# Designing a nanobody against a Streptomyces SDR family oxidoreductase

Target, an SDR family NAD(P)-dependent oxidoreductase from Streptomyces: MKMTGNTILITGGTSGIGLGLALRLHEAGNKVVVAGRRKELLDEITAEHPGIDALVLNVADPDSIARARESVAASHPGLNVLVNNAGIQLQESVLDPAGLQVAEDHVAVNLLGPIRMTYAFLPLPMRWKTALNAFDITFDGRLSAAGQ

Starting nanobody, numbered sequentially along its chain: DVQLVESGGGSVQAGGSLRLSCAASGKPLSSLMVGWFRQAPGKEREGVAAGVIPDDAIYYADSVKGRFTVSLDNAENTVYLQMNSLKPEDTALYYCAAKVNTFFRPFRASEYDYWGQGTQVTVSS

This is the structural model for those sequences.
Amino acid sequence: MKMTGNTILITGGTSGIGLGLALRLHEAGNKVVVAGRRKELLDEITAEHPGIDALVLNVADPDSIARARESVAASHPGLNVLVNNAGIQLQESVLDPAGLQVAEDHVAVNLLGPIRMTYAFLPLPMRWKTALNAFDITFDGRLSAAGQ
Amino acid sequence: DVQLVESGGGSVQAGGSLRLSCAASGKPLSSLMVGWFRQAPGKEREGVAAGVIPDDAIYYADSVKGRFTVSLDNAENTVYLQMNSLKPEDTALYYCAAKVNTFFRPFRASEYDYWGQGTQVTVSS
Repeated sequence: MKMTGNTILITGGTSGIGLGLALRLHEAGNKVVVAGRRKELLDEITAEHPGIDALVLNVADPDSIARARESVAASHPGLNVLVNNAGIQLQESVLDPAGLQVAEDHVAVNLLGPIRMTYAFLPLPMRWKTALNAFDITFDGRLSAAGQ
Repeated sequence: DVQLVESGGGSVQAGGSLRLSCAASGKPLSSLMVGWFRQAPGKEREGVAAGVIPDDAIYYADSVKGRFTVSLDNAENTVYLQMNSLKPEDTALYYCAAKVNTFFRPFRASEYDYWGQGTQVTVSS
């Protein structure tokens, strides 16, 4: 599938597979917004890739999603593709006192994050072409979960 | 419409501390990107510390890292700049600024829509 002429928001797009996707989509002639919570990575994007916009977003936090929605609605009214790519895969153990928090973090980011993003953004009056989850995008059969 | 009012400037000896305040009206600062900028005599205005405070996405200039800290009081809609271990080169007019979007270009002053009047900080040796 060849995508060009779109405005695309990619969660978890500041590193790894998400950044690779963002760069290829940008090169193909799309306006790309990458979003993430790590300020060091956001800074690197704005320095190294000035044609790509970097947005502060924590998909596990509904207030952060609301701030990001307001920013995008104002500055990118042509947004028509959402890529839910943000995800985490941390080690956990029931014998570790912190293990429950790690499990809850997985649910917040990997499950609730895409749901909250979709419900926050798709009602915006935009010409939506598609909203994609990480599991709906495979460039190669060996690509499995975002962030590995 | 957002209005910003800085306070807390003054004179201090090198090594000392000051806390600047920026009180806002019109919009919650928690919904904005907020920044501190400064301008020394004869120099260009420069970013000091800026970001989206509730997301802990705050960028500090290299010259102030470890010495300056930004914080937000939601109840008072006020952002603070805690300045420790002050040096004579920190002498400047300090400005609070805000912009309505959270795209991460924290020190690009031209993108900031709202500015305070400035508060003078003077650090003597």

All structures and binding outcomes here come from computer predictions, and none has been measured.

## The loops around target Val56

What does the binder mutant Asp55Glu/Thr102Val do?

Result: It is predicted to weaken binding greatly, so the starting design remains the current lead. In CDR2, Glu55 keeps the aspartate's hydrogen bond to target Ser64 and salt bridge to Arg67, but neighboring Pro54 loses its contact with that arginine. In CDR3, Val102 trades the threonine's side-chain hydrogen bond to target Ser71 for packing against Leu55 and Arg67. These modest changes do not explain so large a loss, and neither swap can be singled out.

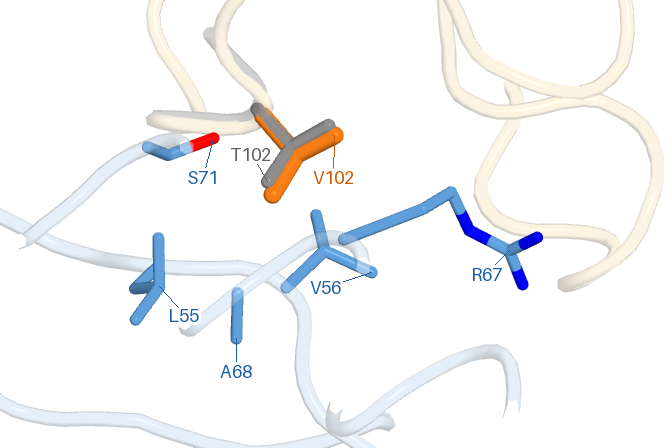
Thr102Val near target Leu55, Val56, Arg67 and Ser71, with the old side chain gray, the new one orange and target residues blue. Here and below, any dashes link polar atoms that lie close in one sampled model; the text goes by what most predictions agree on, which may be fewer bonds.

How does Thr102Val/Phe104Trp fare?

Result: Predicted affinity is higher, and this mutant becomes the current lead. Val102 nestles against target Leu55, Val56 and Arg67 while keeping its backbone hydrogen bonds. Trp104, also in CDR3, retains the phenylalanine's contacts with target Lys39, Leu42, Asp43 and Val56 and adds packing on Ala54. Fuller nonpolar contact plausibly outweighs the hydrogen bonds lost from binder positions 59 and 102, although the credit belongs to the pair.

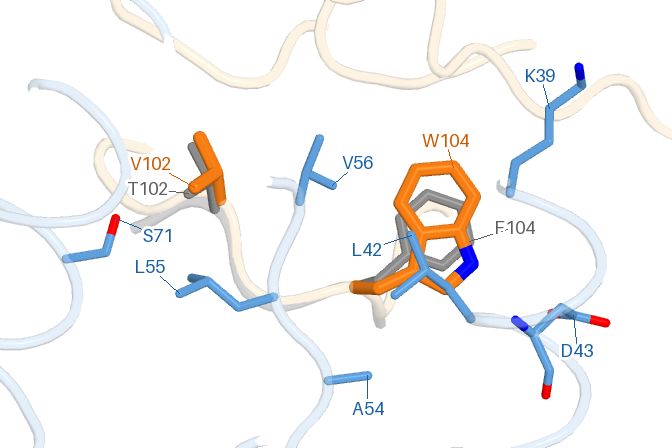
Thr102Val/Phe104Trp among target Lys39, Leu42, Asp43, Ala54, Leu55, Val56 and Ser71.

What follows from adding Ala57Val in CDR2?

Result: The swap is predicted to stabilize the complex greatly and joins the other two in the current lead. Alanine only grazed target Arg37 and Val56, whereas valine rests against both and reaches Lys39. Binder Tyr59 also gains contact with that lysine. Arginine and lysine have nonpolar stems, and valine probably fills a gap between these and target Val56.

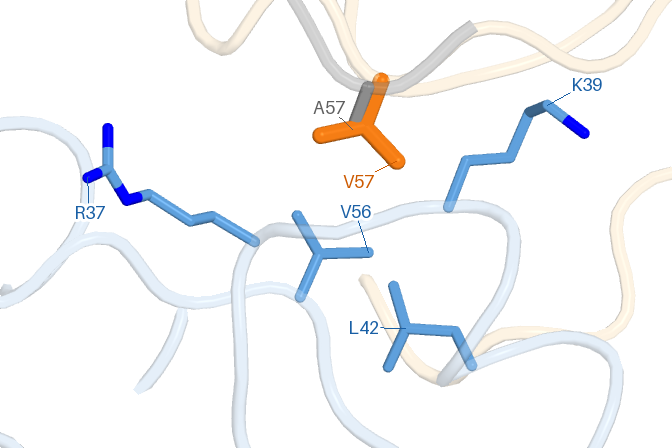
Ala57Val beside target Arg37, Lys39 and Val56.

What happens with Asp55Leu?

Result: Predicted affinity is much lower, and the current lead stands. Leucine can form neither the aspartate's hydrogen bond to target Ser64 nor its salt bridge to Arg67. The binder shifts, leaving Leu55 against target Met3 and Leu132. Although the aspartate sits near the like-charged target Asp61, its polar links appear to help hold CDR2 in place.

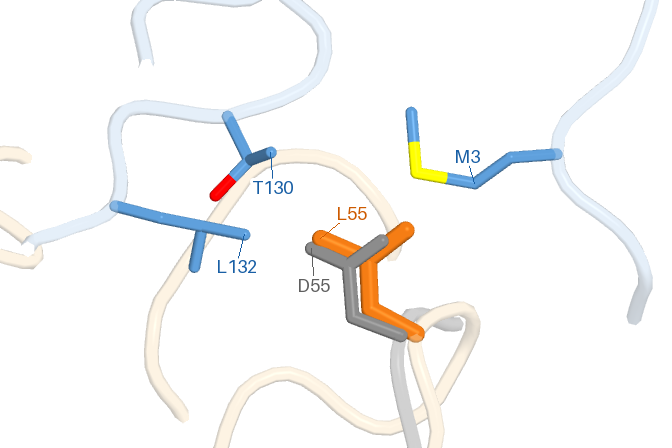
Asp55Leu near target Met3, Thr130 and Leu132, with the old binder laid onto the new pose.

## The aromatic pair in CDR3 and its neighbors

How does the complex respond to Phe103His?

Result: The swap is predicted to destabilize it severely and is dropped. Phe103 lies against target Asp53, Leu55, Ser71, Val72, Ser75 and His76, whereas the mutant cannot be placed with confidence. A smaller, more polar ring is probably a poor match for the leucine and valine lining this site.

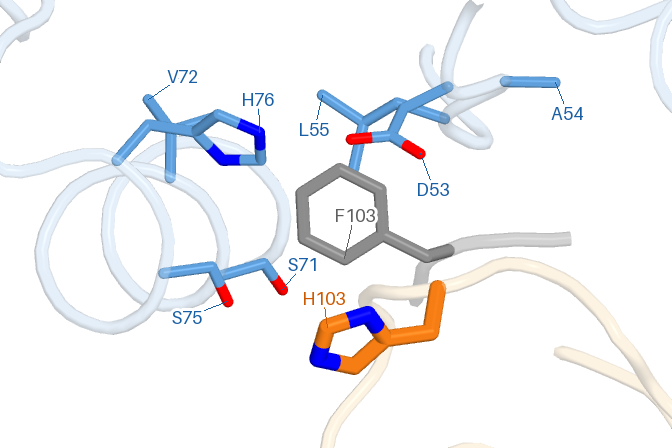
Phe103His, laid onto the earlier pose, near target Asp53, Leu55, Ser71, Val72, Ser75 and His76.

What is the effect of Trp104Ile?

Result: This mutant is expected to be a far weaker binder than the current lead. There, tryptophan covers target Lys39, Leu42, Thr46, Ala54 and Val56, with hydrogen bonds to Asp43 and the Ala54 backbone. Isoleucine gives all this up for contact with target Asp53 and a backbone hydrogen bond to Thr46. A short, branched side chain seems unable to stand in for the broad ring.

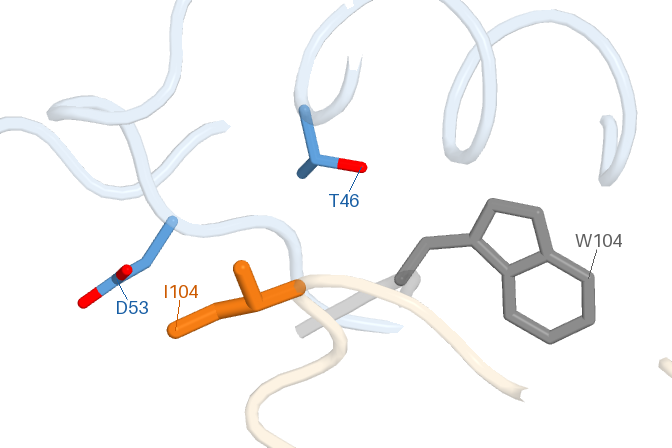
Trp104Ile near target Thr46 and Asp53, with the old binder laid onto the new pose.

And Phe103Ile?

Result: Predicted affinity is lower, so phenylalanine stays. Isoleucine still touches target Asp53, Leu55 and His76 but no longer reaches Ser71, Val72 or Ser75 on the helix. New contacts elsewhere, including a salt bridge from binder Lys27 to target Glu70, do not compensate. Nonpolar character apparently does only part of the job without the ring's reach.

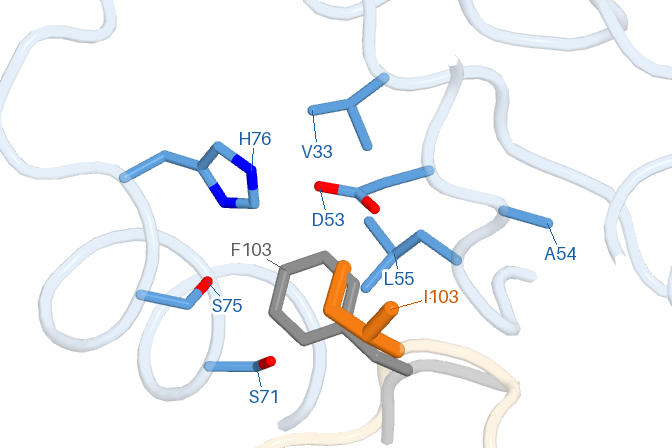
Phe103Ile among target Asp53, Leu55, Ser71, Ser75 and His76.

What does Val57Tyr/Phe103Thr do?

Result: It is predicted to weaken binding sharply and is set aside. No reliable binding arrangement emerges. Tyrosine may crowd the space valine occupied beside target Arg37 and Lys39, while threonine may underfill the site around target Leu55. Either could be responsible.

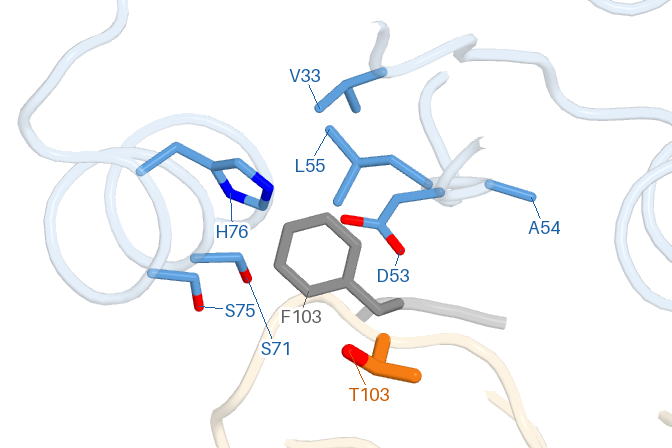
Phe103Thr, laid onto the earlier pose, near target Asp53, Leu55, Ser71 and His76.

How does Tyr59Ile/Trp104Leu compare with the current lead?

Result: Its predicted affinity is far lower, and neither swap is kept. In CDR2, Ile59 preserves the tyrosine's contacts with target Lys39 and Asp43. Leu104 keeps target Leu42, Val56 and the backbone bond to Ala54, but loses Lys39, Thr46 and the hydrogen bond to Asp43. That shrinking footprint makes position 104 the likelier cause, though the swaps are not separated.

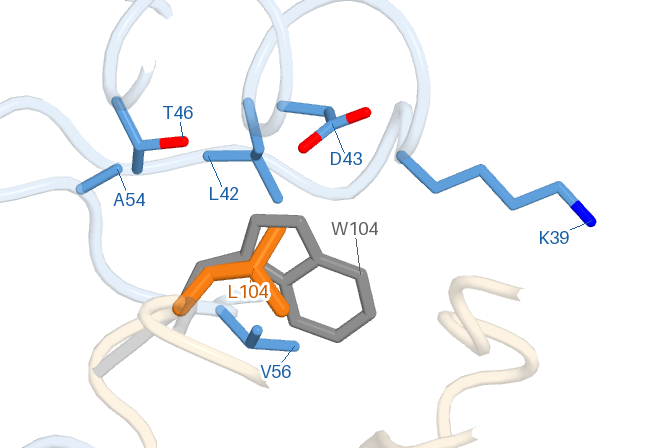
Trp104Leu among target Lys39, Leu42, Asp43, Thr46, Ala54 and Val56.

What about Val102Tyr/Trp104Leu?

Result: The pair is predicted to destabilize the complex greatly and is discarded. The binder's position becomes uncertain. Tyrosine may be too bulky for valine's place against target Leu55, Val56 and Arg67, but the mutant also lacks the tryptophan, so the blame cannot be assigned.

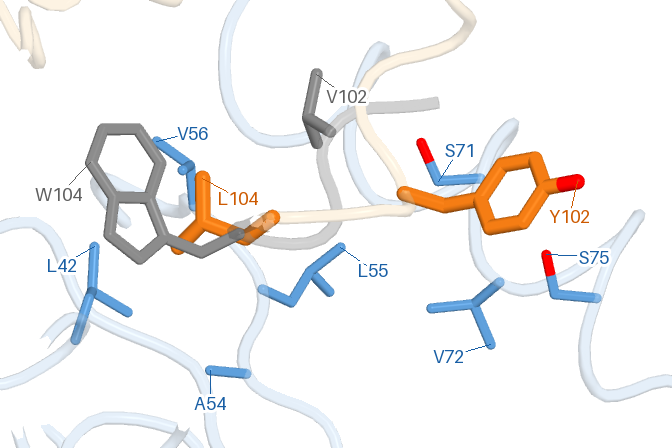
Val102Tyr/Trp104Leu, laid onto the earlier pose, near target Leu42, Ala54, Leu55, Val56 and Ser71.

## CDR1 and the surroundings of target Asp53

What does Ser31Glu in CDR1 bring?

Result: Predicted affinity is much lower, and serine is retained. Ser31 only brushes target Arg67, and the mutant has no dependable bound position. Glutamate could in principle pair with the arginine, but target Glu70 is also close and might repel it. The contacts alone do not explain the loss.

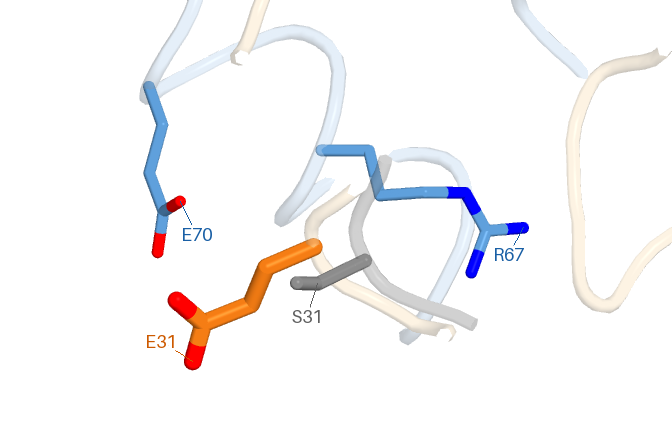
Ser31Glu, laid onto the earlier pose, near target Arg67 and Glu70.

How does Tyr59Phe/Arg105Val perform?

Result: It is expected to be a weaker binder, leaving the current lead unchanged. Without the hydroxyl, Phe59 makes only glancing contact with target Lys39 and Asp43. In CDR3, Val105 forfeits the arginine's salt bridge to target Asp53 and finds no lasting partner. Both swaps remove polar groups facing charged residues, and both may contribute.

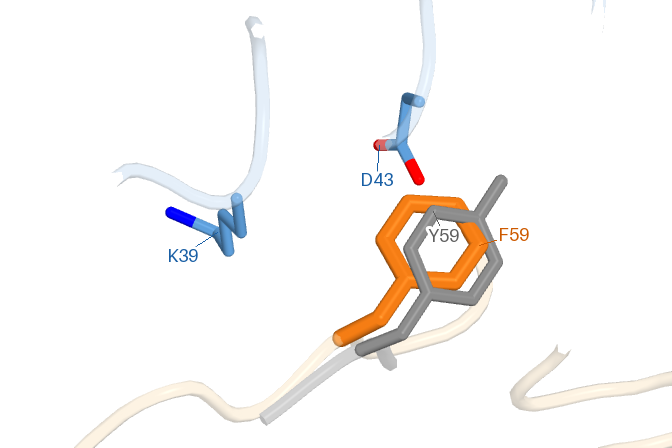
Tyr59Phe beside target Lys39 and Asp43.

What comes of Phe103Trp/Trp104Arg?

Result: This mutant is predicted to weaken binding greatly and is not carried forward. The binder shifts so that Trp103 takes over Trp104's place on target Leu42, Ala54 and Val56, while Arg104 forms a salt bridge with target Asp53. Binder Ser30 and Val52 lose their hold on target Arg67. The move suggests that the Leu42 patch favors a large ring, but that filling it cannot make up for vacating the phenylalanine's site.

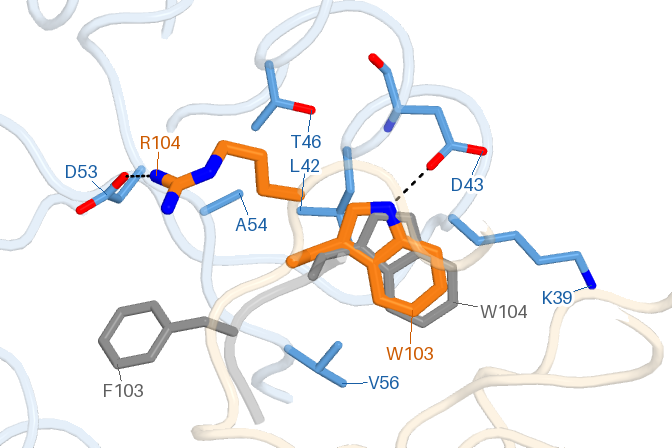
Phe103Trp/Trp104Arg near target Leu42, Asp53, Ala54 and Val56.

## CDR2 between target Arg37 and Arg67

What is the outcome of Asp55Gln?

Result: Predicted affinity is far lower, so aspartate stays. Glutamine makes no persistent target contact, losing the links to target Ser64 and Arg67, and binder Val57 slips off target Arg37. Polarity alone seems insufficient. Since the earlier glutamate mutant also fared poorly, length may matter along with charge, though that mutant carried a second swap.

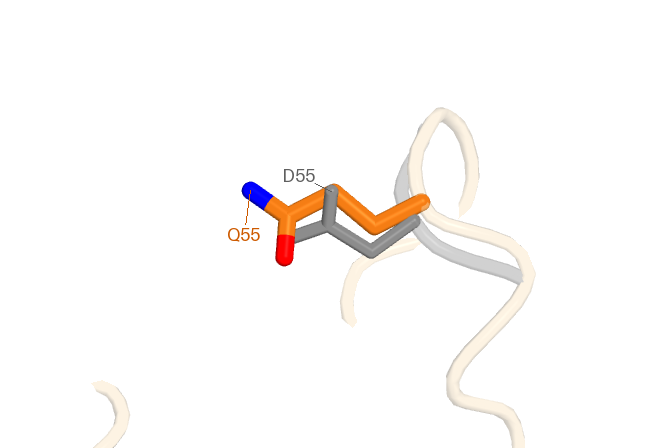
Asp55Gln, with the old binder laid onto the new pose and no target residue close enough to draw.

How does Val57Met/Asn101Tyr fare?

Result: It is predicted to destabilize the complex substantially and is rejected. Met57 touches the same target residues as valine. In CDR3, Tyr101 leaves the asparagine's partner, target Ser71, to lie against Leu55, Val56 and Arg67 and hydrogen-bond to the Ala68 backbone. Meanwhile binder Asp55 loses its bond to target Ser64, and binder Phe103 loses target Val72. The added bulk may disturb established contacts, though neither swap is isolated.

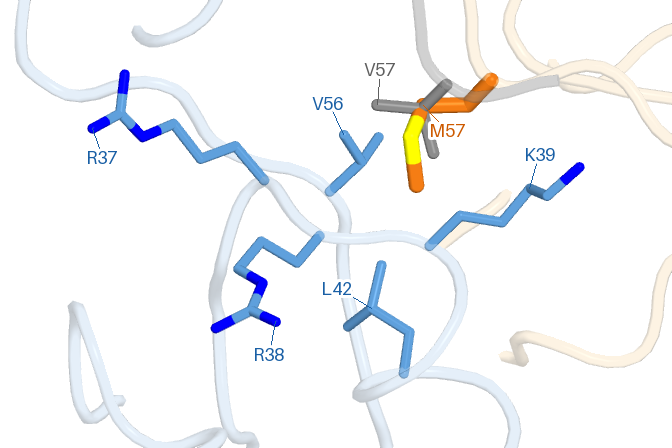
Val57Met beside target Arg37, Lys39 and Val56.

What does Val57Glu do?

Result: The mutant is expected to be a much weaker binder than the current lead, and it cannot be positioned reliably. Target Arg37 and Lys39 might seem to invite an acid, but valine probably uses their nonpolar stems, along with target Val56. A charge there may be costly to bury, and target Glu40 is also nearby.

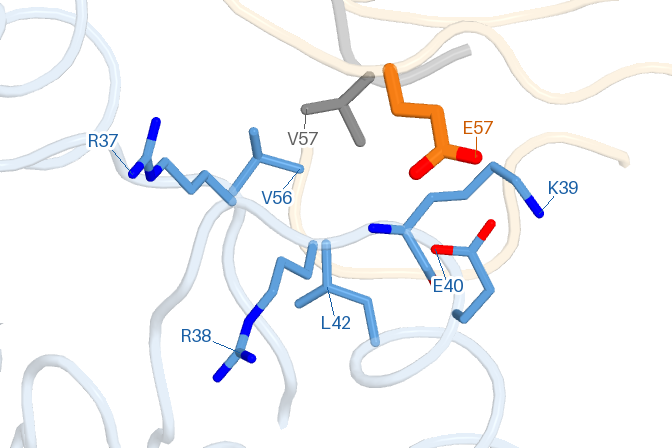
Val57Glu, laid onto the earlier pose, near target Arg37, Lys39, Glu40 and Val56.

## What the target wants from a binder

The best design is Ala57Val/Thr102Val/Phe104Trp, with a confidently modelled interface and a predicted affinity far higher than the starting design's.

Final sequence: DVQLVESGGGSVQAGGSLRLSCAASGKPLSSLMVGWFRQAPGKEREGVAAGVIPDDVIYYADSVKGRFTVSLDNAENTVYLQMNSLKPEDTALYYCAAKVNVFWRPFRASEYDYWGQGTQVTVSS

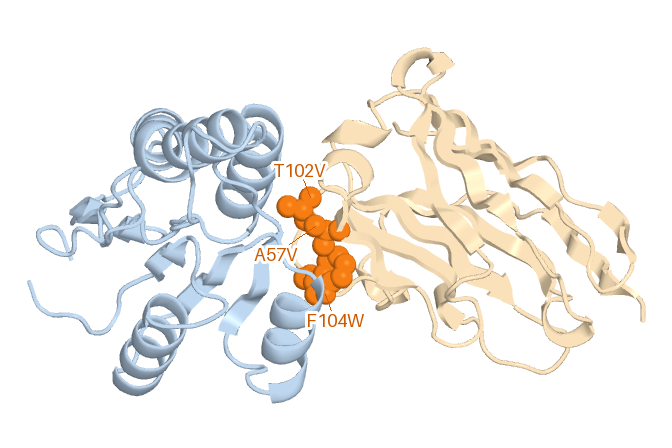
The whole final complex, with the target pale blue, the binder pale orange and the Val57, Val102 and Trp104 side chains as orange spheres.

The predictions favor a nonpolar CDR3 core whose backbone hydrogen-bonds to the target strand at Ala54 and Val56. Binder Phe103 spans the site from target Leu55 to His76, and Trp104 covers the patch around target Leu42. Compact valines suit binder position 102, against target Leu55 and Val56, and position 57, against target Arg37, Lys39 and Val56. Only the gain at 57 was shown by a single swap.

Around this core, they favor keeping binder Asp55 for target Ser64 and Arg67 and, on evidence from paired swaps, Tyr59 for target Lys39 and Asp43 and Arg105 for target Asp53. They disfavor smaller or more polar replacements for the two CDR3 aromatics, neutral residues at binder position 55, and glutamate at 31 or 57. Bulky residues at 57, 101 and 102 also look unpromising, though each was tried only alongside another swap.